# Mutating a nanobody against an antibiotic biosynthesis monooxygenase

The target is an antibiotic biosynthesis monooxygenase from Leptolyngbyaceae: MSDFHDCLTRKVAQVTIGEFKPGCFEQAQQLYHEAVSTYADGFDGAYLLRDGNSDRGMSIILWQSEAAKQANQNELHDTILQKMAPLFIERPQNHHYDVVSEIPGNPAKVKKKELAIA

The starting binder is a nanobody, numbered sequentially along its chain: QVQLQESGGGLVQAGGSLRLSCTYSGQTFRVGRVGWFRQAPGKERETVATIFVHAGVTQYADAVKGRFTISRDNAKDTVYLEMNSLKPEDTAVYYCASGRIGRSLDEFDNWGQGTQVTVSS

Every structure and effect on binding here is a computer prediction, not a measurement.

## Glutamate in place of Ala55

Once glutamate goes into this CDR2 position, the binder is predicted to grip the target far more loosely than the starting design, which remains the current lead. Ala55 rests against the target's Ile80 and makes a backbone hydrogen bond to its Glu34. The mutant has no reliable pose, but a longer, negative side chain beside Glu34 plausibly brings crowding and repulsion.

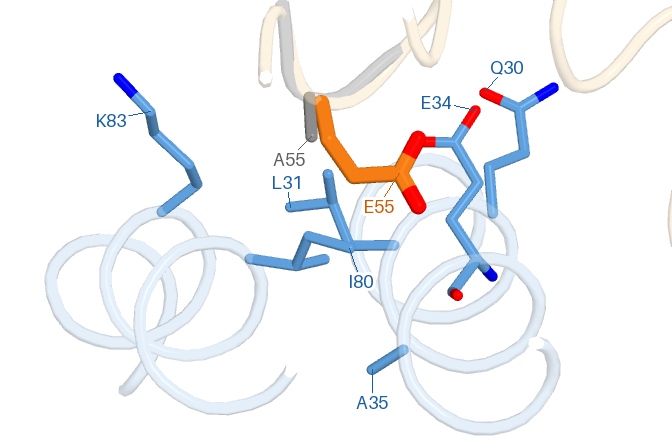
Glu55 overlaid on the earlier pose near target Glu34 and Ile80, with old side chains gray, new ones orange and target residues blue. Here and below, any dashes link polar atoms that lie close in one sampled model; the text follows the consensus of the predictions, so the two can differ.

## Leucine in place of Phe52, asparagine in place of Ser104

The binder bearing both mutations is expected to engage the target less tightly than the current lead. Phe52, in CDR2, lies against the target's Glu34, Leu76 and Ile80. Leucine loses Glu34, and the binder's Val57 loses Ile80. In CDR3, Asn104 only grazes the target's Ser37, Tyr39 and Ala40. Thinner packing may be the cost, despite contacts gained elsewhere.

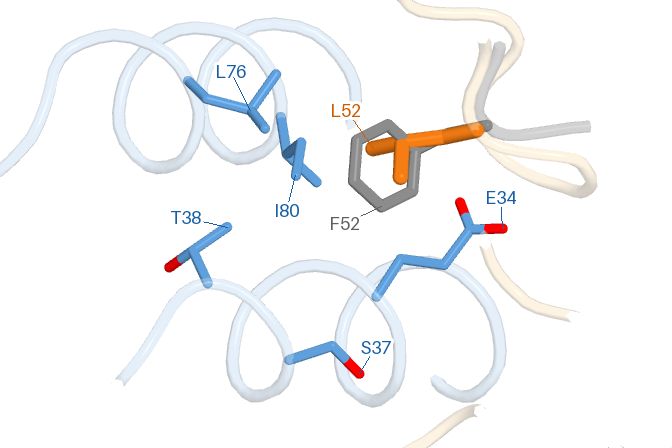
Leucine in place of Phe52, near target Glu34, Leu76 and Ile80.

## Serine in place of Phe52, valine in place of Ile101

The computed verdict on this pair: it seems to hurt binding badly. No convincing complex emerges. Both mutations shrink side chains that touch the target, including Ile101 in CDR3, which meets the target's Gln30 and His33. Either loss could matter.

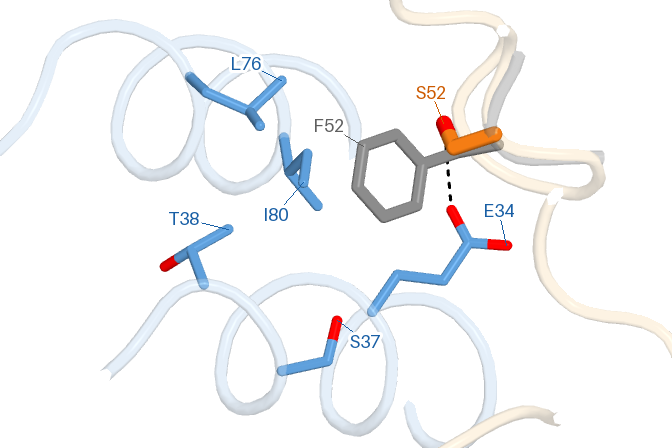
Serine in place of Phe52, near target Glu34, Leu76 and Ile80.

## Glycine in place of Ser104

With Gly104, the binder should grip about as tightly as the current lead, by prediction, and the mutation is not kept. Serine and glycine both just brush the target's Ser37, so the hydroxyl apparently adds little. The binder's Leu105 picks up the target's Thr38 without evident benefit.

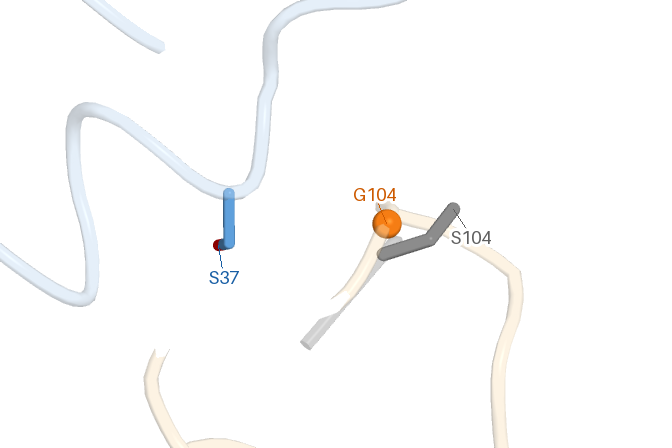
Glycine in place of Ser104, beside target Ser37.

## Leucine in place of Phe52

The binder bearing Leu52 alone is modelled to engage less tightly than the current lead. This time leucine keeps the target's Glu34 and Ile80 but misses Leu76, while the binder's Val57 and Gln59 lose Ile80 and Leu76, respectively. Leu105 gains contacts, yet leucine seems too small to span the surface a flat phenyl ring covers.

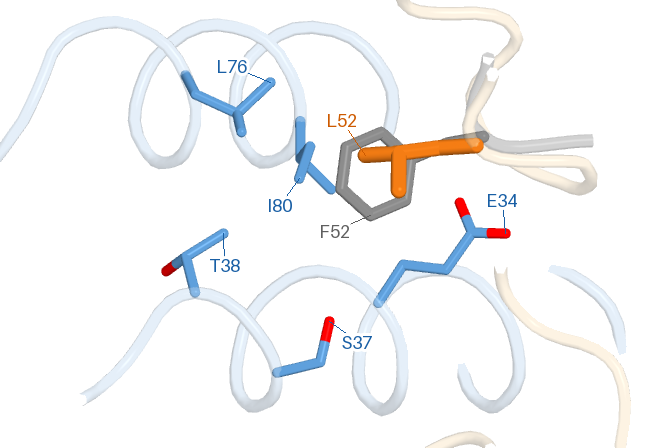
Leucine in place of Phe52, near target Glu34, Leu76 and Ile80.

## Tyrosine in place of Phe52, lysine in place of Val57

These mutations together seem, in the prediction, to hurt binding severely. Val57, in CDR2, normally sits against the target's Thr79 and Ile80. The mutant cannot be placed with confidence, perhaps because a hydroxyl and a charge both arrive at a largely greasy patch.

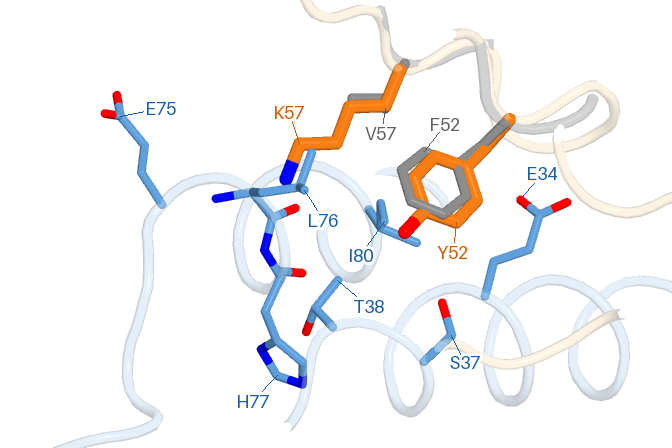
Tyr52 and Lys57 overlaid on the earlier pose, near target Leu76 and Ile80.

## Glycine in place of Phe52, serine in place of Val57

Once both changes are made, the expected grip is far looser than the current lead's, and the pose is uncertain. Glycine deletes the ring and serine trades a hydrophobic branch for a hydroxyl, presumably leaving little to cover the target's Leu76, Thr79 and Ile80.

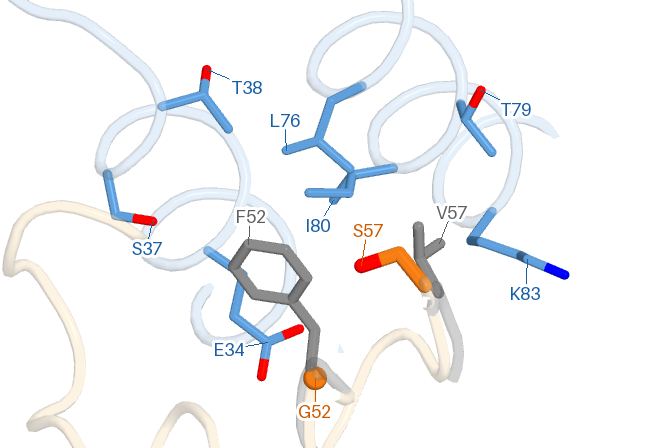
Gly52 and Ser57 overlaid on the earlier pose, near target Leu76, Thr79 and Ile80.

## Tyrosine in place of Phe52

The Tyr52 mutant is predicted to engage less tightly than the current lead. Its ring still meets the target's Glu34, Leu76 and Ile80, so the contacts do not explain the drop. One possibility is that the added hydroxyl gives up water without finding a hydrogen-bond partner.

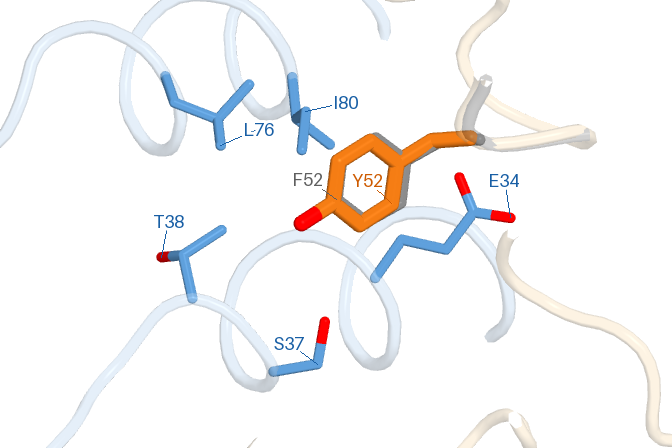
Tyrosine in place of Phe52, near target Glu34, Leu76 and Ile80.

## Histidine in place of Phe52, tryptophan in place of His54

The computed verdict here: the pair seems very harmful to binding. His54, in CDR2, nestles against the target's Gln30 and Glu34, with a backbone hydrogen bond to the latter. The mutant finds no dependable pose. A smaller, more polar ring at 52 or a bulkier one at 54 could be responsible.

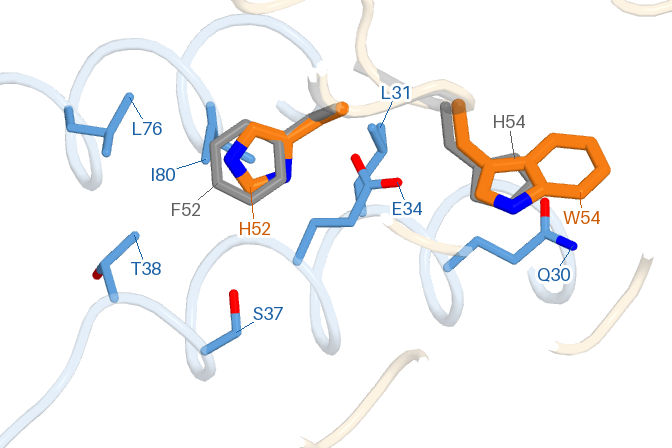
His52 and Trp54 overlaid on the earlier pose, near target Gln30, Glu34 and Leu76.

## Serine in place of Ala55

With Ser55, the binder is expected to grip more tightly than the current lead, and this mutant takes over. Serine gives up alanine's contact with the target's Ile80, but keeps the backbone bond to Glu34 and adds a side-chain hydrogen bond to it. The binder's Val53 also gains a backbone bond to Glu34, and Leu105 reaches the target's Thr38. A small donor seems to suit this carboxylate, where glutamate would repel it.

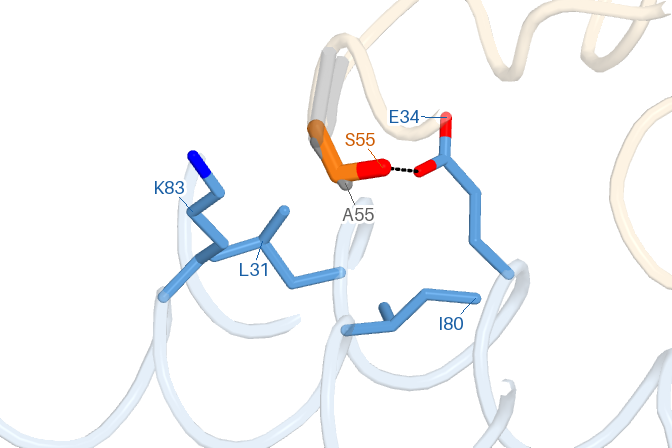
Serine in place of Ala55, near target Glu34, Ile80 and Lys83.

## Alanine in place of Gly99, arginine in place of Ser104

The binder bearing these CDR3 mutations is predicted to engage more tightly than the current lead, and both carry forward. Where serine only skimmed the target's Ser37, the long, positive arginine forms a salt bridge with Asp41 in a target loop. Position 99 makes no lasting contact before or after. The bridge is the likelier explanation, though alanine might steady CDR3, and neither mutation is tested alone.

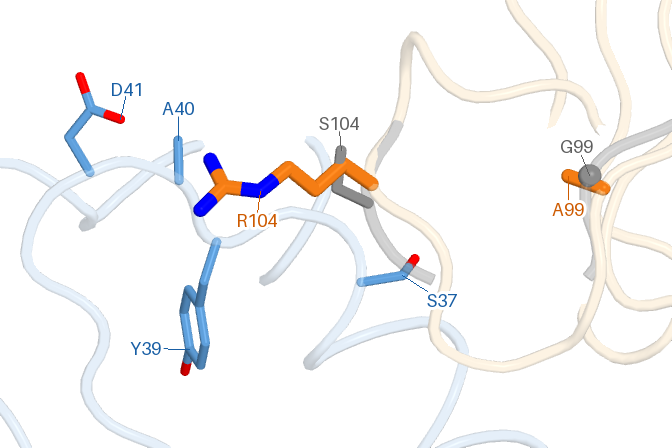
Arg104 and Ala99, with target Ser37, Tyr39, Ala40 and Asp41.

## Phenylalanine in place of both Arg33 and Arg104

This double mutation seems, as modelled, to hurt binding greatly. The binder's Arg33, in CDR1, only grazes the target's Ser37, but Arg104 holds the bridge to Asp41. Neither phenylalanine finds a stable contact, and the pose shifts. The binder's Val53 and His54 lose contacts with the target's Glu34, and Leu105 leaves Leu76, so the damage extends beyond the bridge.

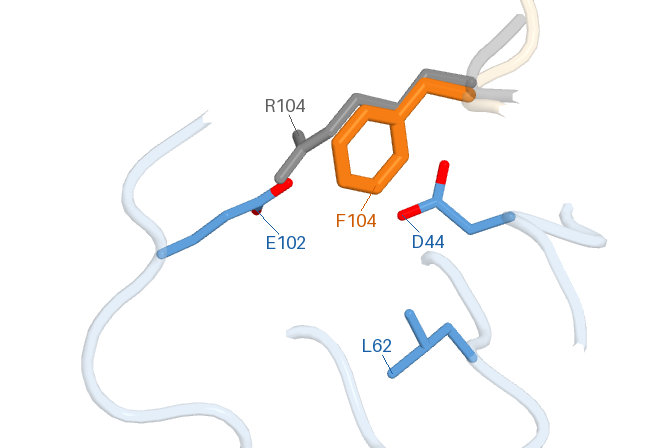
Phenylalanine in place of Arg104, with the old binder laid onto the new pose and target Asp44, Leu62 and Glu102 drawn.

## Serine in place of Arg33, tryptophan in place of Phe52

Once these go in, the predicted grip is far looser than the current lead's. Ser33 has no persistent contact. Trp52 keeps the old ring's partners, reaches the target's Thr38, and hydrogen-bonds to Ser37 and the Glu34 backbone. However, the binder's Leu105 loses Thr38 and Leu76, while gaining a backbone bond to Ser37. The larger ring may displace it, though losing Arg33 could also matter.

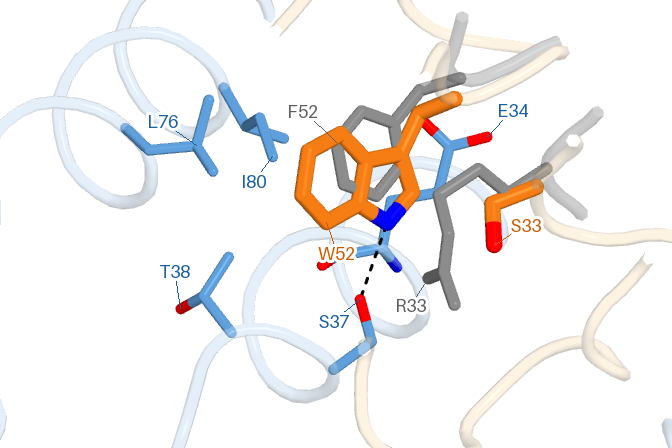
Trp52 and Ser33, with target Glu34, Ser37, Thr38, Leu76 and Ile80.

## Tyrosine in place of Phe52, glutamate in place of Arg104

This mutant is expected to engage far less tightly than the current lead. Tyrosine again keeps the ring's contacts, but Glu104 cannot bridge to the target's like-charged Asp41, and neighboring Leu105 comes away from the target's Thr38 and Leu76. Tyrosine alone cost less in an earlier design, suggesting that the charge reversal adds harm.

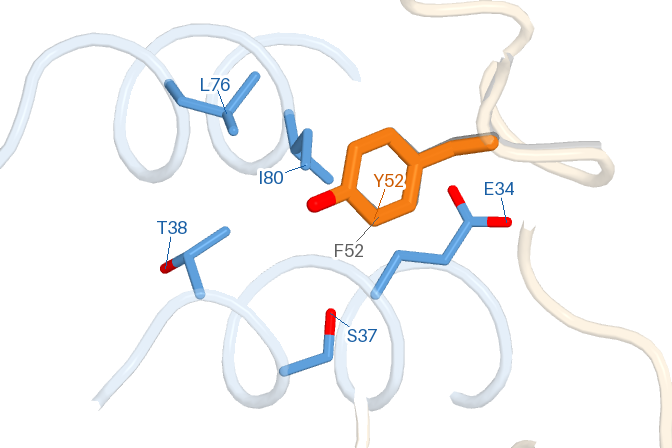
Tyrosine in place of Phe52, near target Glu34, Leu76 and Ile80.

## Lysine in place of Phe52

The computed verdict on Lys52: it seems to hurt binding badly. No trustworthy pose remains. Although the target's Glu34 offers an opposite charge, a flexible, charged chain is probably a poor cover for Leu76 and Ile80.

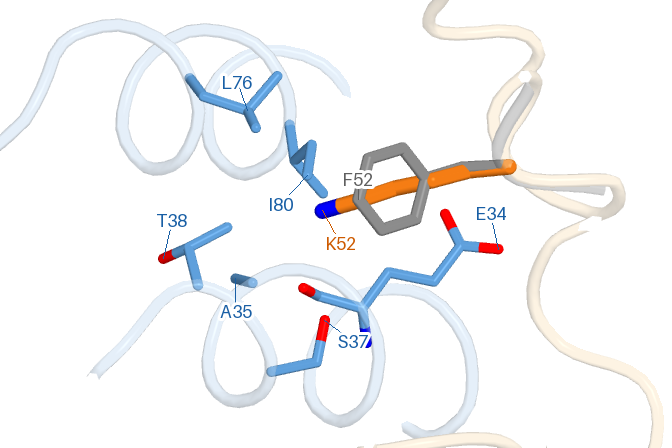
Lys52 overlaid on the earlier pose, near target Glu34, Leu76 and Ile80.

## Leucine in place of Phe52, alanine in place of Val53

With both changes, the binder is modelled to grip far more loosely than the current lead. Leucine misses the target's Leu76, which the binder's Val57 now touches. Ala53 preserves the backbone bond to the target's Glu34, so contacts do not explain why the drop exceeds that of leucine alone earlier. Valine may help support CDR2.

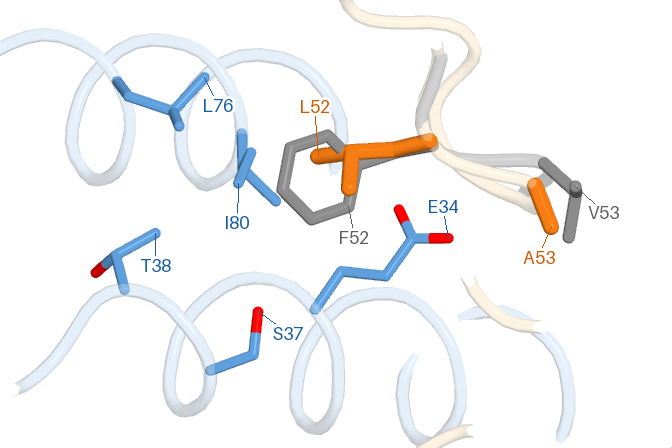
Leu52 and Ala53, with target Glu34, Leu76 and Ile80.

## Serine in place of Phe29, asparagine in place of Gly32

The binder bearing these CDR1 mutations is predicted to engage more tightly than the current lead, which it replaces. Gly32 hardly reaches the target's Glu34, whereas asparagine settles against both His33 and Glu34. The binder's Ser55 also gains the target's Lys83. Position 29 has no regular contact either way. Asparagine plausibly fills a gap at this polar surface, but the pair shares the credit.

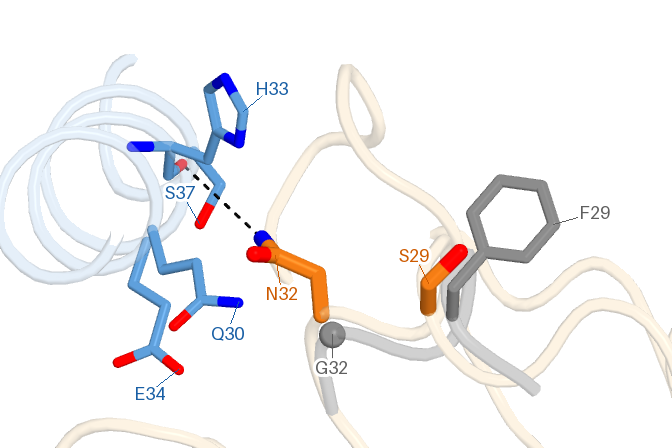
Asn32 and Ser29, with target Gln30, His33, Glu34 and Ser37.

## Lysine in place of Phe52, leucine in place of Val57

In the prediction, this pair seems to damage binding heavily, leaving the binder's placement unresolved. Leucine keeps position 57 hydrophobic, as the target's Ile80 would seem to prefer. But Lys52 was already very costly alone, so little can be learned about Leu57.

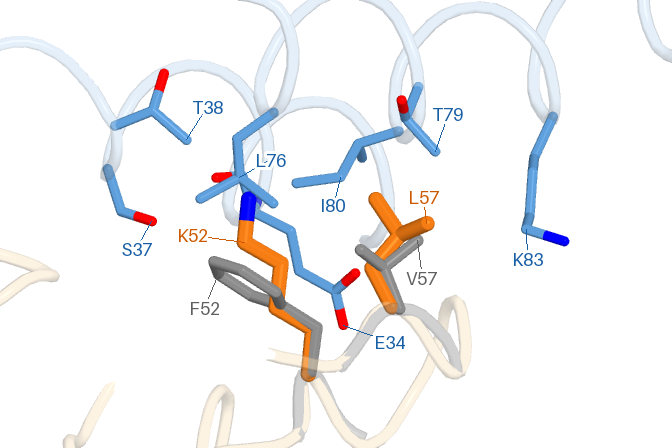
Lys52 and Leu57 overlaid on the earlier pose, near target Leu76, Thr79 and Ile80.

## Threonine in place of Phe52

Once Thr52 is introduced, the expected grip is far looser than the current lead's. The short side chain retains the target's Glu34 but reaches neither Leu76 nor Ile80. The binder's Val57 picks up Leu76 and its Arg33 hydrogen-bonds to the target's Ser37, apparently without making up for the missing ring.

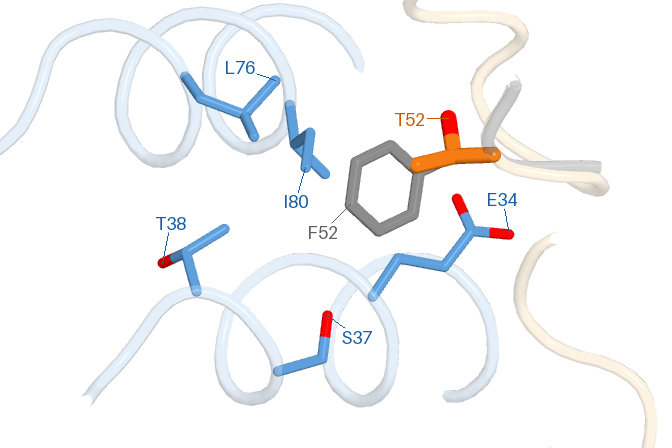
Threonine in place of Phe52, near target Glu34, Leu76 and Ile80.

## What this target wants from a binder

The best design carries Ser29, Asn32, Ser55, Ala99 and Arg104, has a confidently modelled interface, and is predicted to bind far better than the start: QVQLQESGGGLVQAGGSLRLSCTYSGQTSRVNRVGWFRQAPGKERETVATIFVHSGVTQYADAVKGRFTISRDNAKDTVYLEMNSLKPEDTAVYYCASARIGRRLDEFDNWGQGTQVTVSS

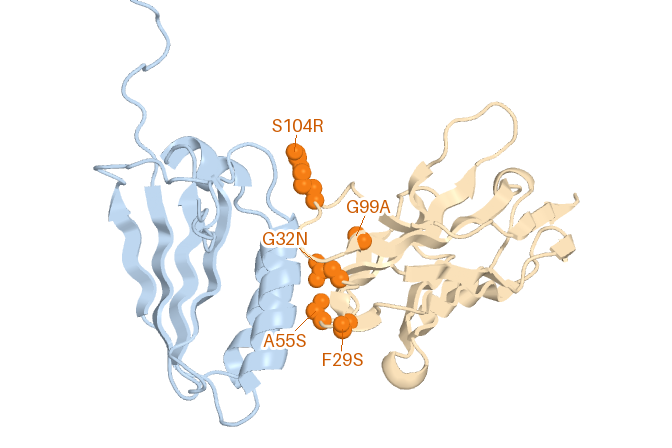
The final complex, with the target pale blue, the binder pale orange and side chains that differ from the start as orange spheres.

The predictions favor hydrophobic cover for the target's helical Leu76 and Ile80. Phe52 is central, flanked by Val57, Gln59 and Leu105, the last of which also holds the target's Ser37 and Thr38. Leucine, tyrosine, lysine and threonine each fare worse at 52 on their own, and no double mutant rescues a substitution there.

Around the target's Glu34, they favor hydrogen-bond donors: the binder's backbone at 53 to 55, plus a small hydroxyl at 55. Nearby, His54 bonds to the target's Gln30, while Ile101 and Asn32 meet its His33. Facing the target's Asp41, a long, positive side chain at 104 appears preferred, although Arg104 and Asn32 each arrived with a second mutation.

The predictions argue against placing acids opposite Glu34 or Asp41, and against shrinking, enlarging or charging the ring at 52. Extra contacts at one position are no guarantee of progress, particularly when a neighbor such as Leu105 loses its own.